Student: The target is the DUF1697 domain-containing protein from Nocardioides piscis.

Target sequence: MTTHVAFLRAINLGAKRKFPKDAIKAACEAAGFSDVETYINTGNVRVTSTLRSRAKVETRLEEAFSQAAGFEVPTIAFSQSELAAVGDDAEELHAERELARHYVLLLKEDPRDAAAIEALSTDEHRAVVRNRACHLLLGPSYEQGGVDPLRVEKLLGVATNRNYTVISTLVKKWC

Starting minibinder: MKKVDELLESAFENAKEMGAKDEKEFVDMVKILLSEFLKIGDPEEIKKELKNEDEVSKRILEVVKKKLQ

Predicted complex (target, then binder):
Amino acid sequence: MTTHVAFLRAINLGAKRKFPKDAIKAACEAAGFSDVETYINTGNVRVTSTLRSRAKVETRLEEAFSQAAGFEVPTIAFSQSELAAVGDDAEELHAERELARHYVLLLKEDPRDAAAIEALSTDEHRAVVRNRACHLLLGPSYEQGGVDPLRVEKLLGVATNRNYTVISTLVKKWC
Amino acid sequence: MKKVDELLESAFENAKEMGAKDEKEFVDMVKILLSEFLKIGDPEEIKKELKNEDEVSKRILEVVKKKLQ
């Protein structure tokens, strides 16, 4: 039995993409997953199965969600150890310096050009790509637009954003 | 405009659940959520309303300020 954490993209945004957490849980259970738990309505779910491949878990979830929701729900899955590694990176980076904000962009695949993304960094505002996550580490002068997070986000492939607090919470709860 | 406002208000609620606490954090997280939404490819009416980045940024700020009152 293996446990994965999945992140659903762009749900509960606008009138046409409603997919509440009770429906997410039911879809996972109907697809044969056990020990299903959701956290808040932004699409964070823990699932357990006999599947040993993250890619297989991810594909089965996407099929189940599309069927249940009636629209495509791109999904990004992490094993417990993969998400724990993201959490360890986040904690390390969060502690290195004083930050105004710390966003974690969770990636479906490694980016084509991590170096190009990291090159957008400045002395105060950093982009760090590691373990299928891009950390945006925004220093204290952030509030007046020192770095544009959308420029980094546009260079990423399939991604979804969580802030440091949500990542820390999910690692504590599910890893 | 109703559909844009509905989208931005739902993005605000998502940002709130994700831990946003002040005006700038809400504005930034709503911008990121909107960008993610537009990548999914289902924003026909939204695309017309969101052609100008300055207009989008202004509207996001207006919605965030209203919701924080």

Tutor: Every structure and effect here is predicted, and none rests on measured binding.

Student: Is the L33N, I40E mutant predicted to be the better binder?

Tutor: Yes, predicted better, so it becomes the parent. Binder E40 keeps the isoleucine's packing against target R9, A10 and P74, adding a salt bridge to R9 and a backbone hydrogen bond to R17. Binder N33 sits more snugly against target L13. An acid beside arginine plausibly helps, though neither mutation is isolated.

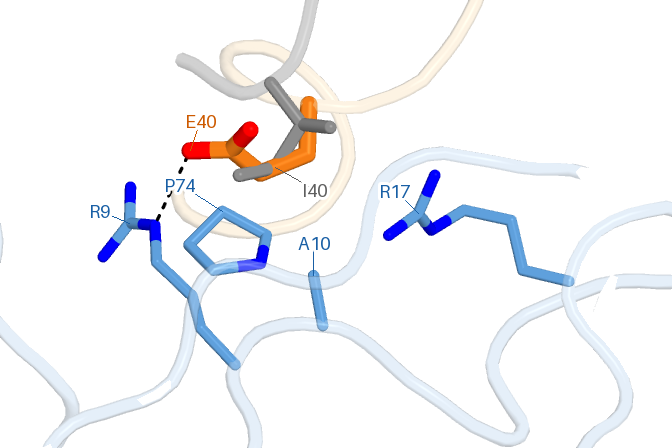
I40E beside target R9, A10, R17 and P74, with the old side chain gray, the new orange and target residues blue. Dashes in these pictures mark polar contacts in a single prediction; the discussion ignores those that don't recur across predictions.

Student: Does N14I with K24E give better affinity than the parent has?

Tutor: No, poorer predicted affinity. In helix 1, position 14 shifts from target T42 to L13. In helix 2, E24 pairs with target R101, but binder D22 loses its own bridge to that arginine, so the charge pairing may merely have moved.

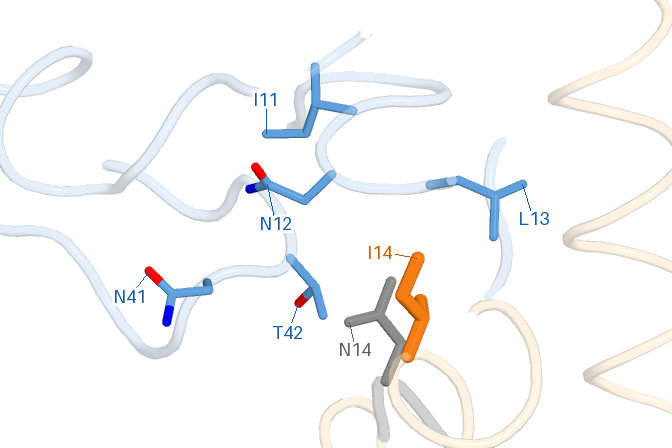
N14I with target N12, L13 and T42.

Student: Would you keep the S10M, N33W, E40Y mutant or drop it?

Tutor: Drop it; predicted binding suffers. Binder M10 gives up serine's hydrogen bond to the target G14 backbone, Y40 loses the bridge to target R9, and W33 just continues leaning on target L13. Trading polar partners for bulk looks costly.

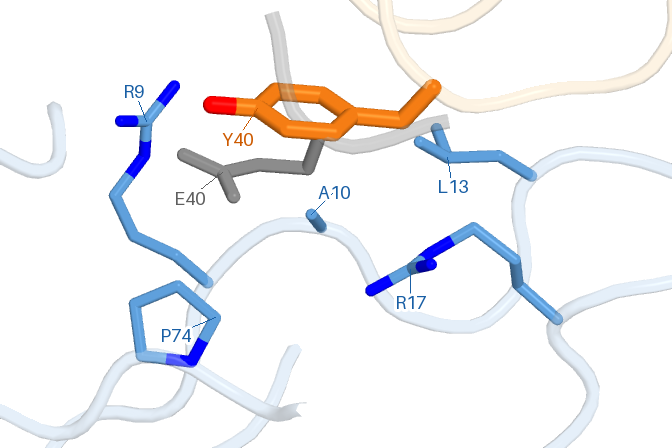
E40Y with target R9, A10, L13 and R17.

Student: Is the M18Q, K31R, N33L mutant worse at binding than the parent?

Tutor: No, it is predicted better, and all three carry forward. The amide of binder Q18 adds a hydrogen bond to the target N163 backbone. Where lysine only grazed target L150, R31 rests on it and bridges to D148. Restoring leucine at 33 keeps the contact with target L13, so asparagine appears dispensable.

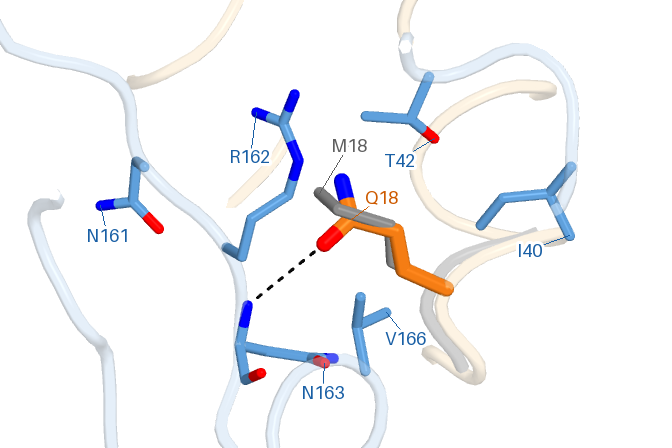
M18Q with target T42, N163 and V166.

Student: What's the verdict on E25K, R31L and G41A?

Tutor: Unfavourable, with far weaker predicted binding. Binder L31 reaches target G145 and V147 but cannot pair with D148. K25 puts a positive charge near target R101 and loses the glutamate's packing there, while A41 has no lasting contact. Both charge changes are plausible culprits.

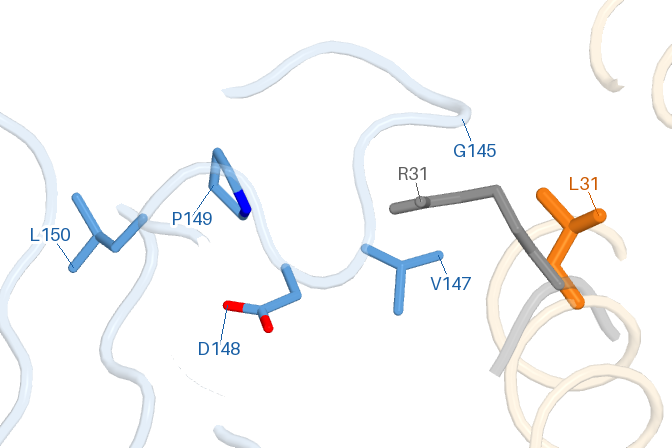
R31L with target G145, V147, D148 and L150.

Student: Is A11V with Q18M predicted to be the better binder?

Tutor: No, predicted far worse. Binder M18 forfeits glutamine's extra hydrogen bond to target N163, and V11 presses on target L13, which alanine hardly reached. Earlier parents tolerated methionine, so crowding at 11 is a suspect, but the contacts don't explain so large a drop.

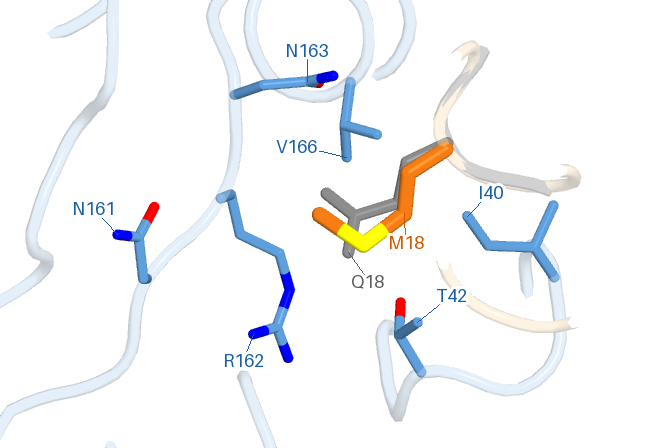
Q18M with target T42, R162, N163 and V166.

Student: Does E17A with I32V improve affinity?

Tutor: No, the modelled affinity is poorer. Binder A17 still touches target I40 but cannot hydrogen-bond to the N41 backbone. V32 retains target P149 and N161 while losing Y103. Both shorter side chains seem to leave useful contacts out of reach.

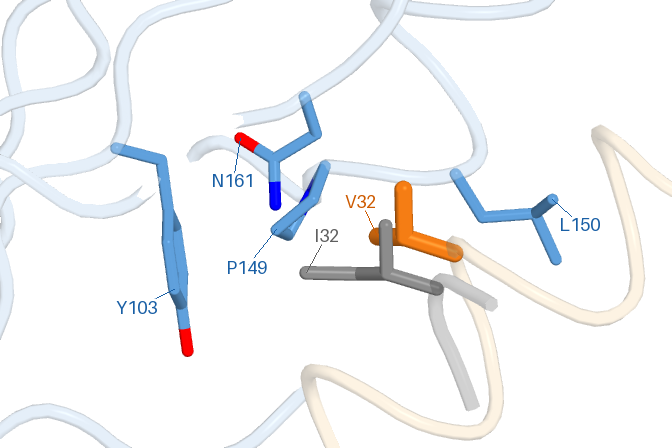
I32V with target Y103, P149 and N161.

Student: Keep or drop Q18Y with G41Y?

Tutor: Drop it; binding is expected to suffer. Binder Y18 covers more surface and hydrogen-bonds to target T42 and the N161 backbone, while Y41 meets target K16. However, binder K24 loses its bridge to target E143, and L33 slips off target L13. The rings may gain local contacts at the expense of overall fit.

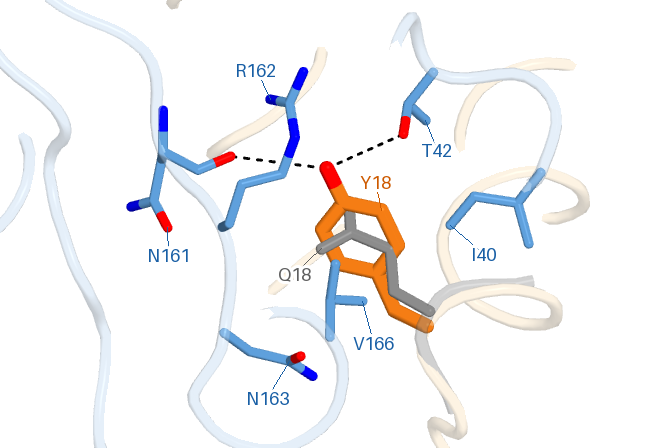
Q18Y with target I40, T42, N161, R162 and N163.

Student: Is K3E with N14I worse than the parent?

Tutor: No, it is predicted better and becomes the parent. Binder K3 faced the like charge of target K16, whereas E3 forms a salt bridge with it. I14 extends from target T42 to N12 and L13. Since N14I also appeared in a losing mutant, its value may depend on context, or the charge reversal may supply the gain.

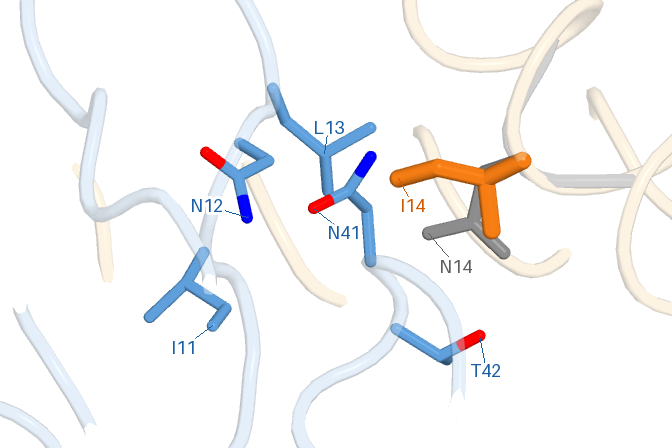
N14I with target N12, L13 and T42.

Student: What's the verdict on R31H with F37L?

Tutor: Unfavourable, with weaker predicted binding. Binder H31, shorter and mostly uncharged, keeps target L150 but loses Q144 and the D148 bridge. L37 touches target L13 and R17 as phenylalanine did. As with R31L, the missing charge pair is a likely cost.

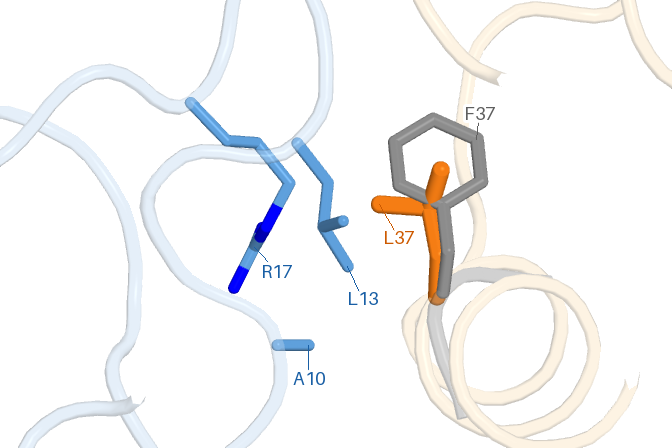
F37L with target A10, L13 and R17.

Student: Is the E17V, S35R mutant predicted to bind better?

Tutor: No, predicted far worse. Binder V17 loses both hydrogen bonds to target N41. R35 loses serine's bond to target E153 and makes no salt bridge in return, while binder R31 comes away from target L150. An opposite charge apparently needs suitable geometry too.

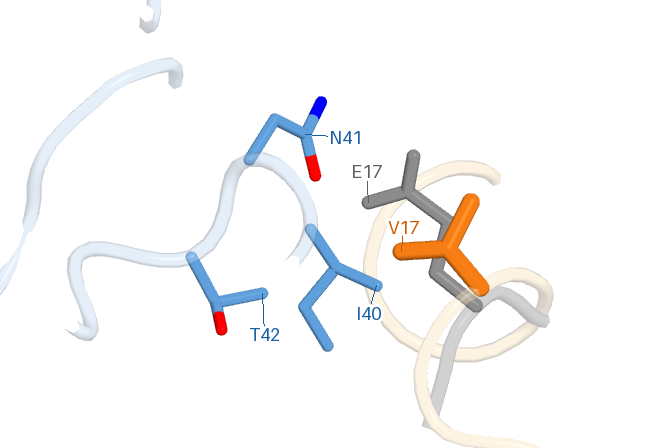
E17V with target I40, N41 and T42.

Student: Do I14V, E36D and E40I give better affinity?

Tutor: No, poorer computed affinity. Binder V14 retains only target T42. D36 still pairs with target R9 but loses the hydrogen bonds to T160 and N161, and I40 gives up its own bridge to R9. Each sheds something, so the blame cannot be assigned.

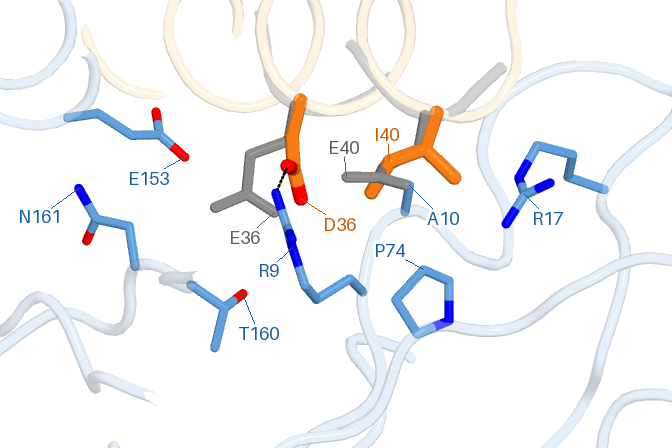
E36D and E40I with target R9, P74, T160 and N161.

Student: Would you keep the F37Y, P43N, V56T mutant?

Tutor: Keep it as the parent; predicted binding improves. Binder Y37 lies against target L13 and R17 like phenylalanine, and positions 43 and 56 have no stable target contact before or after. Nearby, binder K39 gains a bridge to target E153 and E40 settles against R17. The benefit may be indirect, through the loop after helix 2.

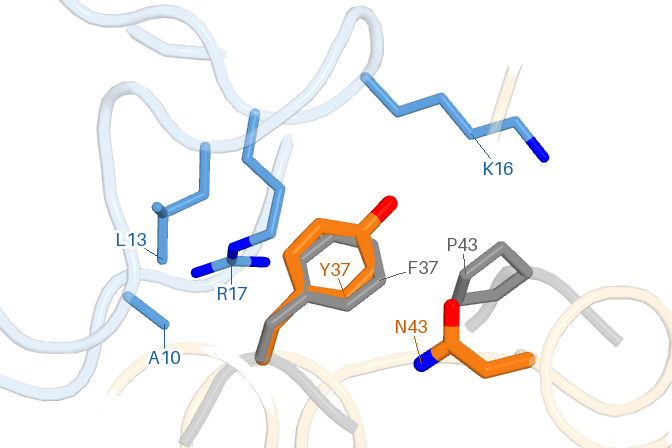
F37Y and P43N with target L13, K16 and R17.

Student: Is E36D with Y37W worse at binding?

Tutor: No, it is predicted equivalent, and the parent stays. Binder D36 again loses the bonds to target T160 and N161, now touching R9 and A10. W37 keeps target L13 but loses R17. The contacts don't explain the tie, which cautions against calling those hydrogen bonds essential.

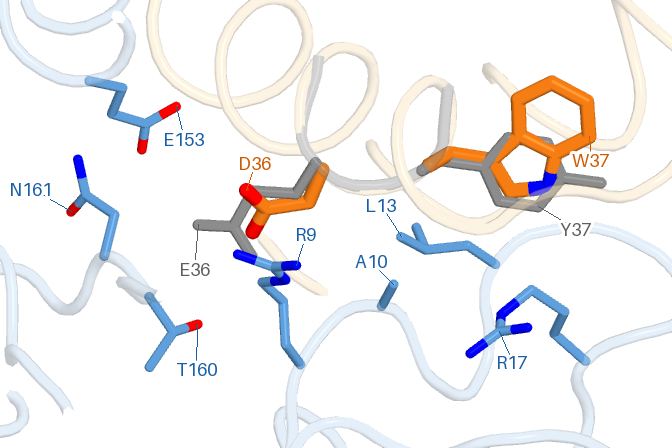
E36D and Y37W with target R9, L13, R17, T160 and N161.

Student: What's the verdict on D22T with I46V?

Tutor: Favourable: predicted binding improves, and both carry forward. Binder T22 abandons the bridge to target R101, and position 46 in helix 3 stays out of contact. Elsewhere, binder D42 pairs with target K16, and I32 shifts from target P149 to L150. A small repositioning may be responsible, and binder D28 pairs with R101 in this mutant.

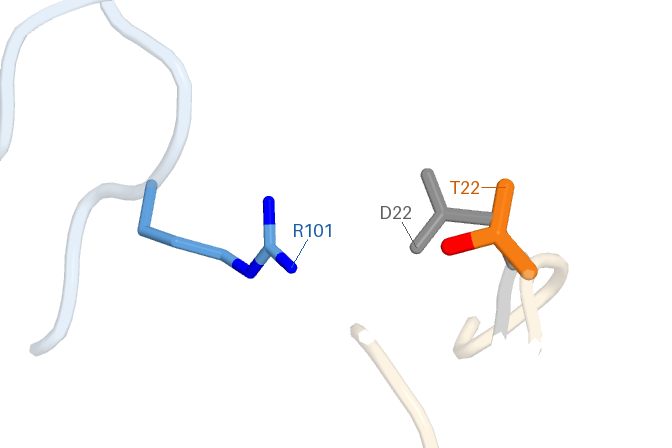
D22T with target R101.

Student: Is A11E with D28F predicted to be the better binder?

Tutor: No, predicted far worse. Binder F28 nestles among target Y103, L138, Y142 and P149, but sacrifices the R101 bridge and the Y142 hydrogen bond. E11 pushes an acid against the hydrophobic target L13. Either could hurt, and both enlargements at 11 accompany large losses.

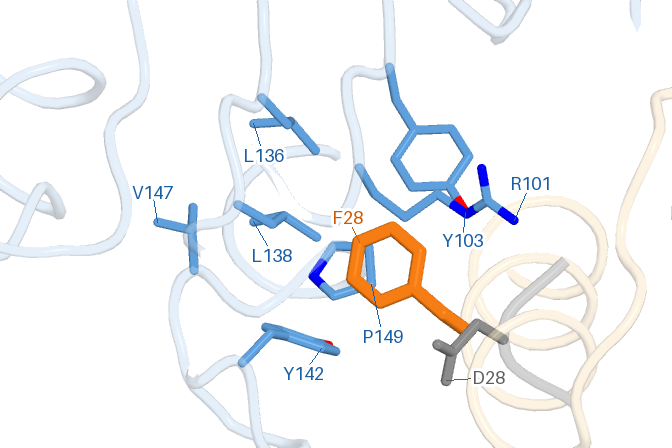
D28F with target R101, Y103, L138, Y142 and P149.

Student: Which design comes out best overall?

Tutor: The D22T, I46V mutant, predicted to bind far better than the start, with a confidently modelled interface. It accumulates K3E, N14I, M18Q, D22T, K31R, F37Y, I40E, P43N, I46V and V56T.

Final sequence: MKEVDELLESAFEIAKEQGAKTEKEFVDMVRILLSEYLKEGDNEEVKKELKNEDETSKRILEVVKKKLQ

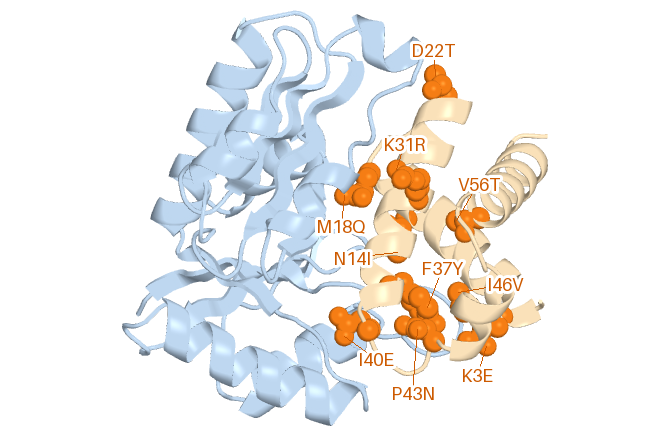
The final complex, with the target pale blue, the binder pale orange and side chains that differ from the start as orange spheres.

Student: What does this target want from a binder?

Tutor: The predictions favor two helices and the following loop, combining hydrophobic packing with matched charges, though mutations always came in groups and individual preferences are inferences. They favor binder acids at 3 and 42 for target K16, at 28 for R101 and at 40 for R9, plus arginine at 31 for target D148.

Binder L7, I14, L33 and an aromatic ring at 37 gather around target L13, while I32 reaches target Y103. Hydrogen bonds run from binder S10 to target G14, E17 to N41, Q18 to N163 and S35 to E153. Binder position 36 appears more forgiving, at least between the two acids.

The predictions argue against enlarging binder A11, placing lysine at 25 beside target R101, shortening I32, and exchanging the polar partners at 17, 28, 31 or 40 for hydrophobic side chains, even when those touch more of the target.